# Mutating an antibody Fv against a transcriptional regulator

The target, a transcriptional regulator (residues unprefixed): MEKSIARNISEARRIETWLHSQITEMGTTNVAKVAGVNKSTVSRWREKLVPNMSLLLAILLANREAGKGDMEA

The starting Fv (heavy chain H: and light chain L:, each numbered sequentially): VH: QVQLVQSGAEVKKPGASVKVSCKASGYTFTDSYMVWVRQAPGQGLEWMGDLLPLIDLKFYSENFKGRVTMTRDTSTSTVYMELSSLRSEDTAVYYCARFRTSIGLILHWGQGTLVTVSS VL: DIQMTQSPSSLSASVGDRVTITCQASQDINNHLSWYQQKPGKAPKLLIYYADSLADGVPSRFSGSGSGQDYTLTISSLQPEDFATYYCLQTFDPYLTFGQGTKLEIK

A model of the two together, with the target as the first chain:
């Protein structure tokens, strides 16, 4: 459990860093405009949604990588 | 079995570009990062960048930012690395490798592609 | 970027010796450290991942230890096939960093 969680933290950090860079590249104002929300809502997404979704994606990718022949133990 | 097969050796002149391919088999191509690592003659390993094919998620080393471009073709399970504005110090063996971020390791490496930049 | 300082740069040793190679990170990398062996003309080979986990098929004379910023690769009894260059890699930061390498030569 602890090693599995620790391993997923690294992947989650990569996904989170990339998502923040994409939001920055597009611009927070433009993201808010396209989504139909306030800029403050996009800021809250960066604080909560992005980290949580990044962790979820890391977990799902790790599960996919756990296929036969790919395991190291 | 996982295999990473790279394109053949290249000889280039300074100022040109090179594009190296890496064809993957034996695993779900979209689900693992492909990393590019180079090694100049007699020198250490240098990370250039990586790409997750599923969503085209990319990271590039700052040492190569602006000169390196990585792309993928999911239909052929192939990743490409293009290095532009070549200089003699870009002479190196270029490796692709499967980076398994879930367990933090690189187990499978391509055979390497020698790129020689000379006048 | 996280800097990885690997030492020594080169080392001469005899078969049977105990060999220790170190990597120091510029910040805590939470055991996201792997060790690779490379022989001339070959791609690197994974030895150790997550600081202390032995990869499949790697002899038990290889071991890894450390935490935080300081990590060590140990070969308990050097064999002729262990003469190679060794690299550490940090994977904690999205921008990956190899150590400079340690060339292990026969005395």
């Amino acid at each position: 459990m602890e090693k599995s969680i620790a391993r997923n933290i690294s992947e989650a950090r990569r996904i989170e860093t990339w998502l923040h860079s994409q939001i920055t590249e597009m611009g927070t104002t433009n993201v808010a405009k396209v989504a139909g929300v306030n800029k403050s809502t996009v800021s809250r997404w960066r604080e909560k949604l992005v980290p949580n979704m990044s962790l979820l994606l890391a977990i799902l990718l790790a599960n996919r990588e756990a296929g036969k022949g790919d395991m190291e133990a | 079995q996982v295999q990473l097969v790279q394109s053949g050796a290249e000889v280039k002149k300074p100022g040109a570009s090179v594009k190296v391919s890496c064809k993957a088999s034996g695993y779900t191509f979209t689900d693992s990062y492909m990393v590019w690592v180079r090694q100049a003659p007699g020198q250490g390993l240098e990370w250039m960048g990586d790409l997750l094919p599923l969503i085209d998620l990319k990271f590039y080393s700052e040492n190569f930012k602006g000169r390196v471009t990585m792309t993928r073709d999911t239909s052929t399970s192939t990743v490409y690395m293009e290095l532009s504005s070549l200089r003699s110090e870009d002479t190196a063996v270029y490796y692709c490798a499967r980076f398994r971020t879930s367990i933090g390791l690189i187990l499978h490496w391509g055979q390497g592609t020698l790129v020689t930049v000379s006048s | 970027d996280i800097q990885m300082t690997q030492s020594p740069s080169s080392l001469s040793a005899s078969v049977g010796d105990r060999v220790t190679i170190t990597c120091q990170a510029s910040q805590d990398i939470n055991n996201h450290l792997s060790w690779y062996q490379q022989k001339p003309g070959k791609a690197p080979k994974l030895l150790i991942y997550y600081a202390d986990s032995l990869a499949d098929g790697v002899p038990s004379r290889f071991s890894g230890s450390g935490s935080g910023q300081d990590y060590t690769l140990t070969i308990s009894s050097l064999q002729p096939e262990d003469f190679a260059t060794y690299y550490c890699l940090q994977t904690f930061d999205p921008y990956l960093t190899f150590g400079q390498g340690t060339k292990l030569e026969i005395k």

Every structure and binding outcome here is a computed prediction, and none comes from an experiment.

## Step 1: H:S32K and H:I55L

Should H:S32K and H:I55L be adopted, the target is predicted to be held about as tightly. In CDR-H1, lysine trades serine's hydrogen bond to target E65 for packing, while in CDR-H2, leucine only grazes W18, which isoleucine rests against. The parent sequence (the best so far) stays.

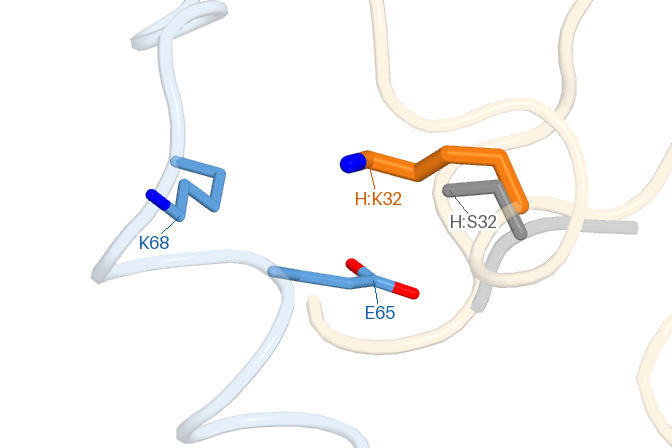
H:S32K near E65 and K68, with the old side chain gray, the new one orange and target residues blue. The close-ups each come from a single predicted structure, whose polar contacts are dashed; a bond that most other predictions lack is treated as absent in the text.

## Step 2: H:Y33Q and H:T101E

On the matter of H:Y33Q and H:T101E, predicted binding suffers. The parent's H:Y33 lies against E11 and R14, and H:T101 hydrogen-bonds to E11. Removing the ring and putting an acid beside E11 could both hurt, but the variant cannot be placed reliably enough to tell.

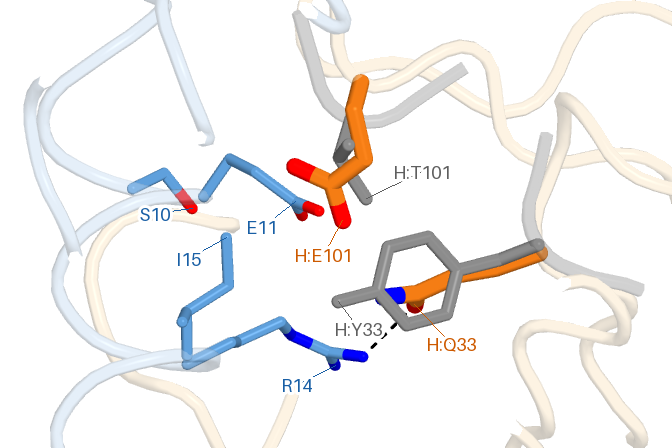
H:T101E and H:Y33Q with target S10, E11, R14 and I15.

## Step 3: L:Y50F and L:D93T

Introduced into the parent sequence, L:Y50F and L:D93T produce no real change in predicted binding. Without its hydroxyl, the CDR-L2 ring moves from K3 and A6 to R7, perhaps an even trade. Position L:93 stays peripheral with either residue. Neither mutation is kept.

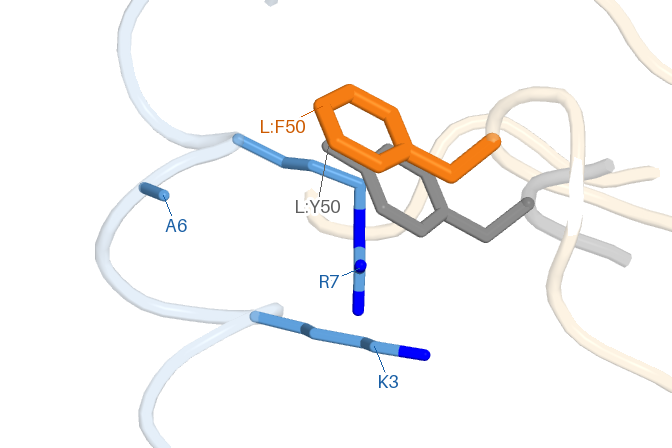
L:Y50F with target K3, A6 and R7.

## Step 4: H:R100L and L:H32N

Summary for H:R100L and L:H32N: a neutral change in the prediction. Leucine settles against E65, which arginine only brushes, and neighboring CDR-H3 backbone bonds to E65 too. However, asparagine loses histidine's hydrogen bond to the A6 backbone, and H:S32 releases E65. These effects may cancel, and the parent stands.

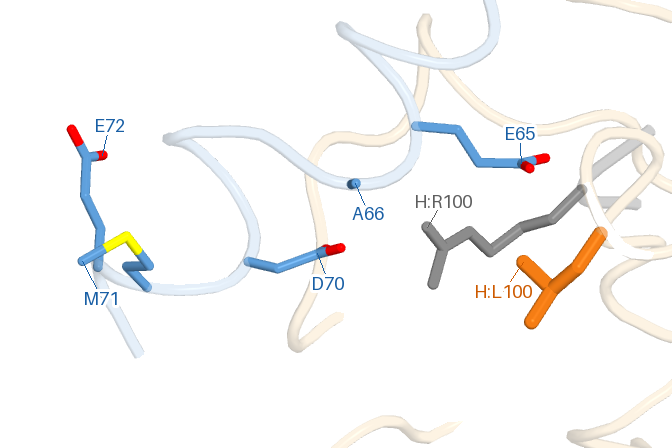
H:R100L with target E65, A66, D70, M71 and E72.

## Step 5: H:L57M and H:T101H

Should H:L57M and H:T101H be adopted, the target is expected to be held more tightly. Methionine keeps leucine's hydrophobic contacts with I15 and W18. Histidine gives up threonine's hydrogen bond to E11 but spans E11 and E65, bonding to the latter through its backbone. Elsewhere, H:Y33 bonds to R14 and H:L54 meets R64.

A polar ring plausibly suits the space between the glutamates, though its share of the gain is not isolated. Both mutations enter the parent sequence.

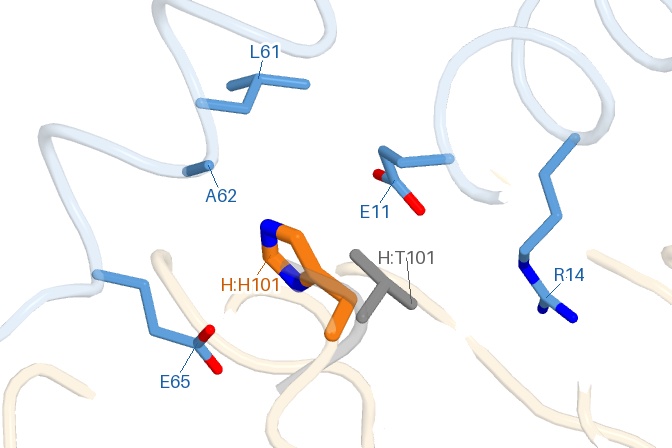
H:T101H with target E11, R14, L61, A62 and E65.

## Step 6: H:H101S and L:Y50E

On the matter of H:H101S and L:Y50E, modelled binding declines. Serine hydrogen-bonds to E11 and R14 but lacks histidine's packing and its link to E65, which H:S32 also releases. Glutamate leaves tyrosine's place against A6 for a salt bridge with R7. The new polar contacts apparently cannot replace the two rings.

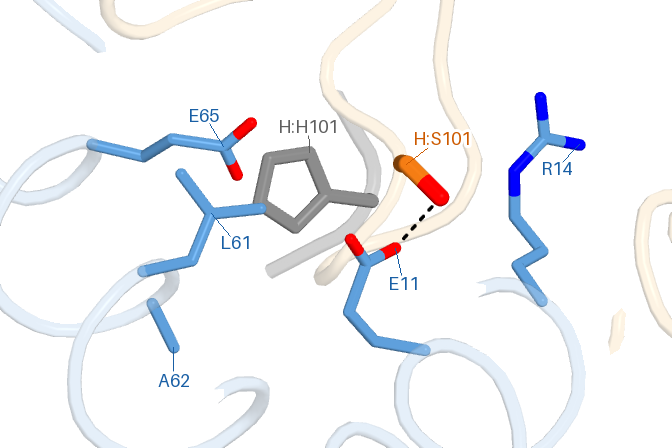
H:H101S with target E11, R14, L61, A62 and E65.

## Step 7: H:T30K and H:D31F

Introduced into the parent sequence, H:T30K and H:D31F produce a predicted loss in binding. Lysine finds no lasting partner where threonine grazes R64. Phenylalanine covers L61, R64 and E65 but forfeits aspartate's salt bridge to R64, and H:L54 loses that arginine too. Charge pairing may matter more here than covered surface.

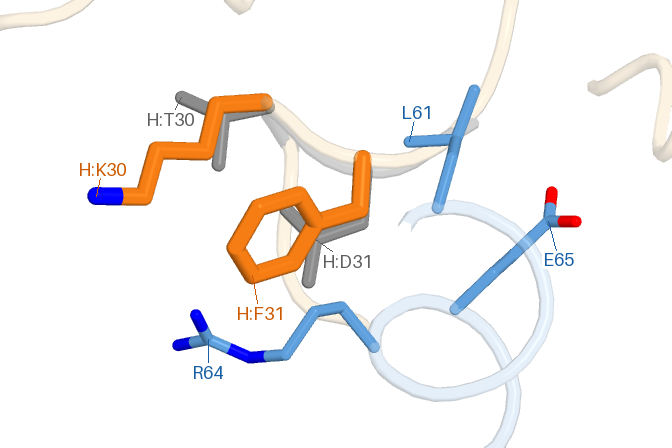
H:D31F and H:T30K with target L61, R64 and E65.

## Step 8: H:S32Q and L:Y49Q

Summary for H:S32Q and L:Y49Q: a predicted setback. Glutamine at H:32 leans on E65 without serine's hydrogen bond, and the H:Y33–R14 and H:H101–E65 bonds disappear. Framework position L:49 goes from no stable contact to skimming R7. Since H:S32K loses the same serine bond in a neutral step, that loss is probably not the whole explanation.

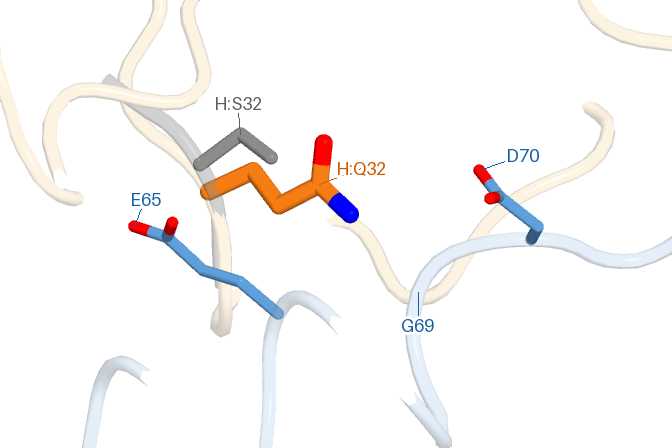
H:S32Q with target E65, G69 and D70.

## Step 9: H:G26Y and H:F99Y

Should H:G26Y and H:F99Y be adopted, the computed grip on the target tightens. H:26 keeps its backbone-to-backbone bond with M71, so that ring has no obvious role. At H:99, where phenylalanine only skims E65, tyrosine hydrogen-bonds to R7, a natural use for an added hydroxyl.

The H:H101 backbone also reaches R7, H:R100 forms a salt bridge with E65, and H:T28 meets K68. Both mutations are carried forward.

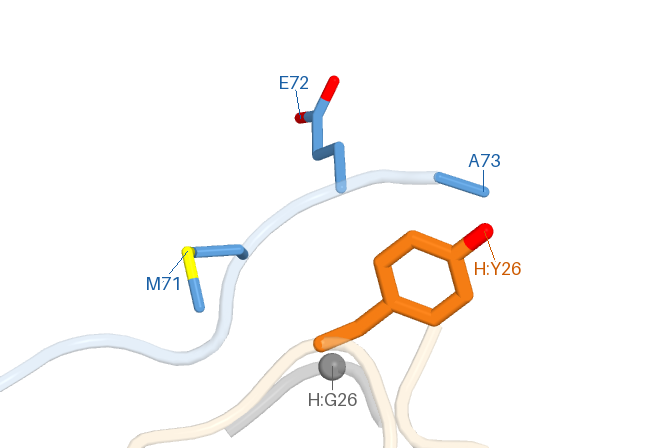
H:G26Y with target M71, E72 and A73.

## Step 10: H:S102F and L:F92W

On the matter of H:S102F and L:F92W, predicted binding suffers badly. Phenylalanine keeps the A62 contact and backbone bond to E65 but cannot make serine's side-chain bond. In CDR-L3, tryptophan spreads from R13 onto I9 and S10. Meanwhile H:Y99 and H:H101 lose their bonds to R7, suggesting that the extra bulk unseats CDR-H3.

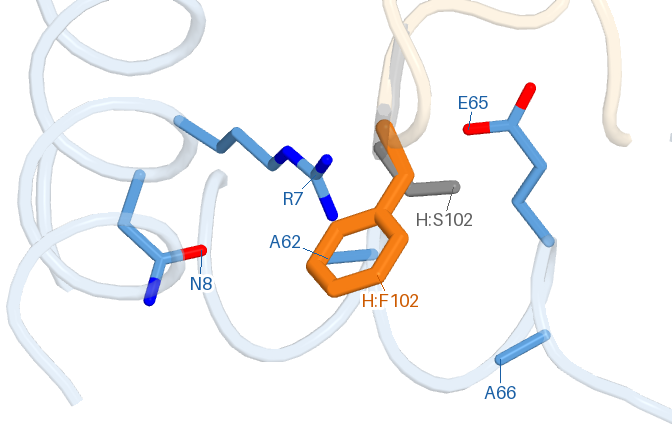
H:S102F with target R7, N8, A62, E65 and A66.

## Step 11: H:T28R and H:Y99I

Introduced into the parent sequence, H:T28R and H:Y99I weaken the modelled binding. Arginine exchanges threonine's K68 contact for a backbone bond with G69, and the H:D31–K68 salt bridge goes. Isoleucine cannot supply tyrosine's hydrogen bond to R7 and merely brushes E65. Either loss could contribute.

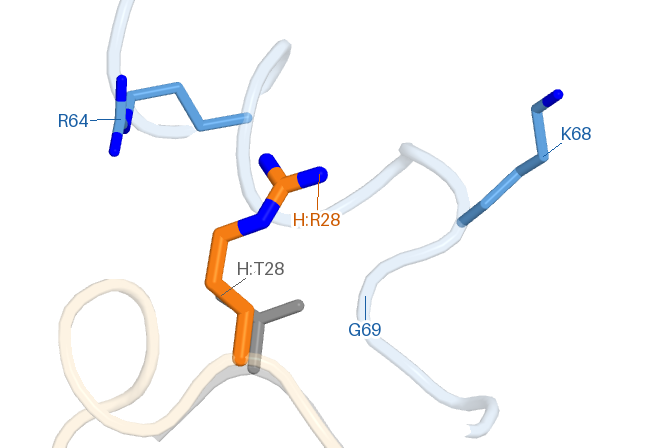
H:T28R with target R64, K68 and G69.

## Step 12: H:L54N and L:Y50F

Summary for H:L54N and L:Y50F: a step backward in predicted binding. The Fv takes a different pose, with asparagine bonding to target N52 instead of resting on R64 as leucine does. The L:50 ring loses K3 and finds no stable replacement. L:Y50F is tolerated in step 3, so suspicion falls on H:L54N, although the parent has since changed.

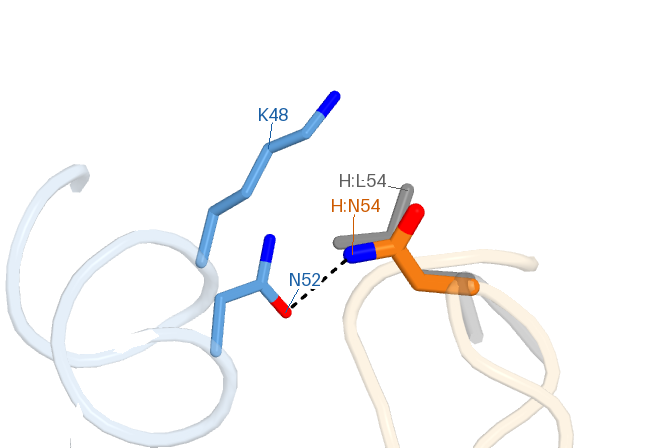
H:L54N with target K48 and N52, the old binder overlaid on the new pose.

## Step 13: H:S32D and L:F92W

Should H:S32D and L:F92W be adopted, the target is predicted to be held far more weakly. Aspartate replaces a hydrogen bond to E65 with a likely repulsion, and tryptophan again extends onto I9 and S10. The pose shifts, costing CDR-H1 its packing against K68, R64 and E11. Both large losses involving L:F92W make it suspect, but it is never tested alone.

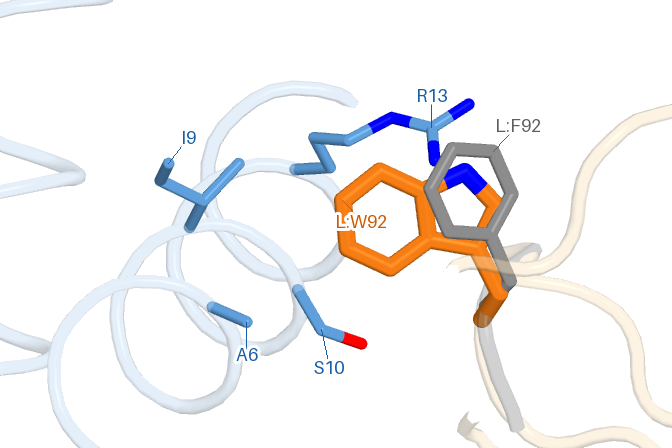
L:F92W with target A6, I9, S10 and R13.

## Step 14: H:L52N and L:P94L

On the matter of H:L52N and L:P94L, computed binding worsens. Asparagine nearly loses the contact that H:L52 makes with target L61, while leucine at L:94 preserves proline's R14 contacts and adds T17. A polar group facing a hydrophobic residue looks the likelier problem, though CDR-H1 also loses contacts with K68 and E65.

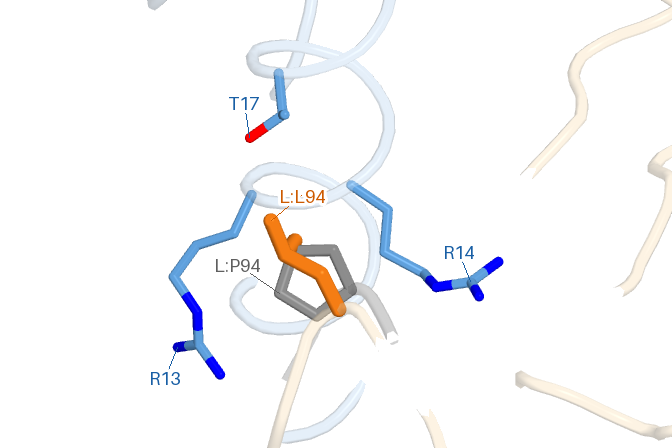
L:P94L with target R13, R14 and T17.

## Step 15: H:L54K and L:N30V

Introduced into the parent sequence, H:L54K and L:N30V produce a large predicted loss in binding. No dependable pose emerges, so any explanation is tentative. The parent's L:N30 only grazes A6, whereas H:L54 lies against R64, where a lysine would bring positive charges together.

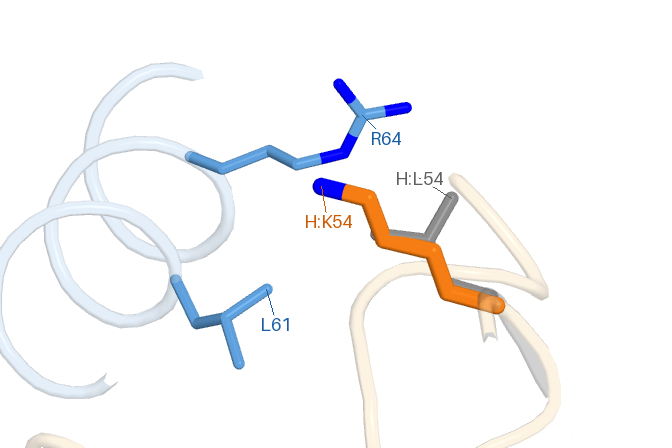
H:L54K with target L61 and R64, the variant overlaid on the earlier design's pose.

## Step 16: L:N30D and L:L96F

Summary for L:N30D and L:L96F: a predicted improvement. L:30 remains at the fringe of A6, but phenylalanine in CDR-L3 presses against R14, which leucine hardly reaches. Aromatic rings pair well with arginine, so this may drive the gain despite the loss of the H:R100–E65 salt bridge. Both mutations join the parent sequence.

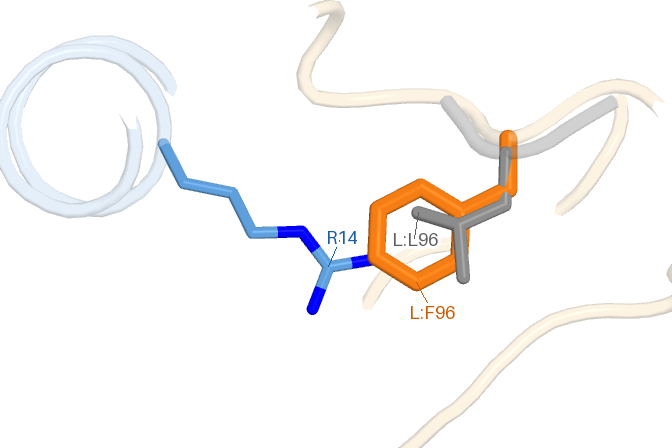
L:L96F with target R14.

## Step 17: H:L105I and L:P94N

Should H:L105I and L:P94N be adopted, the target is expected to be held about equally tightly. H:105 has no stable target contact either way. Asparagine retains proline's R14 contacts and adds hydrogen bonds to T17 and the R14 backbone. Lost packing by H:F59 against W18 and L:H32 against S10 may offset these, and the parent remains.

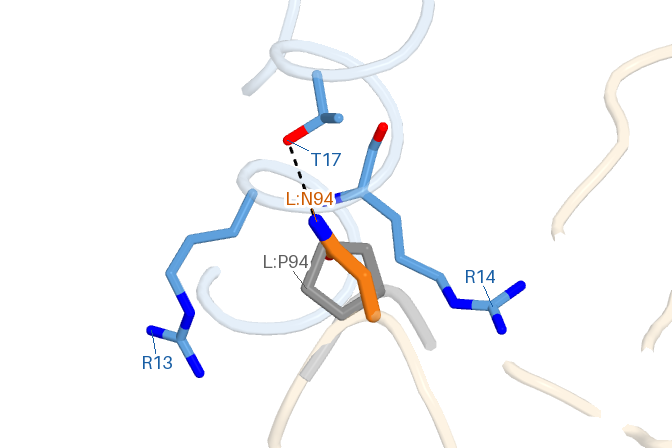
L:P94N with target R13, R14 and T17.

## Step 18: H:S32I and H:Y33W

On the matter of H:S32I and H:Y33W, predicted binding falls sharply. Isoleucine cannot hydrogen-bond to E65. Tryptophan keeps tyrosine's bond to E11 and its R14 contact but no longer packs against E11. Contacts from H:Y26 to M71, H:L54 to R64 and H:Y99 to R7 also vanish, as if two enlarged neighbors disturb the wider fit.

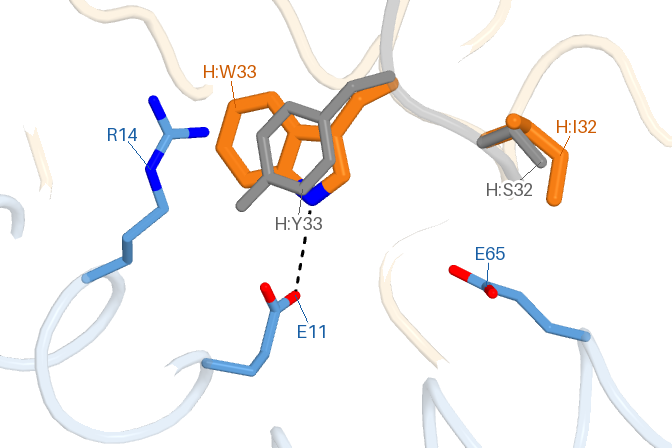
H:Y33W and H:S32I with target E11, R14 and E65.

## The final design and what the target wants

The best design comes from step 16 and carries H:G26Y, H:L57M, H:F99Y, H:T101H, L:N30D and L:L96F. It is predicted to bind far better than the start, with a confidently modelled interface.

Its sequence: VH: QVQLVQSGAEVKKPGASVKVSCKASYYTFTDSYMVWVRQAPGQGLEWMGDLLPLIDMKFYSENFKGRVTMTRDTSTSTVYMELSSLRSEDTAVYYCARYRHSIGLILHWGQGTLVTVSS VL: DIQMTQSPSSLSASVGDRVTITCQASQDIDNHLSWYQQKPGKAPKLLIYYADSLADGVPSRFSGSGSGQDYTLTISSLQPEDFATYYCLQTFDPYFTFGQGTKLEIK

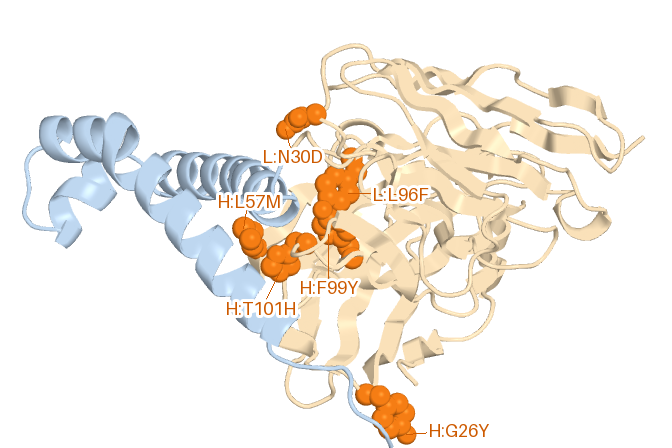
The final complex, with the target pale blue, the binder pale orange and side chains that differ from the start as orange spheres.

The predictions favor surrounding target R14 with aromatic rings (H:Y33, H:F59, L:F96) and an acid (H:D50), and covering I15 and W18 with hydrophobic side chains (H:I55, H:M57). R7 suits hydrogen-bonding partners such as H:Y99 and L:H32. Around E11 and E65, they favor histidine at H:101 and small hydroxyl groups at H:32 and H:102. R64 and K68 pair with the acid at H:31, with leucines at H:52 and H:54 for the L61 and R64 surface.

They disfavor acids facing E11 or E65, polar or positive replacements for those leucines, and larger rings at H:33, H:102 or L:92, even where these add contacts. Since every step changes two residues, each single-position preference remains an inference.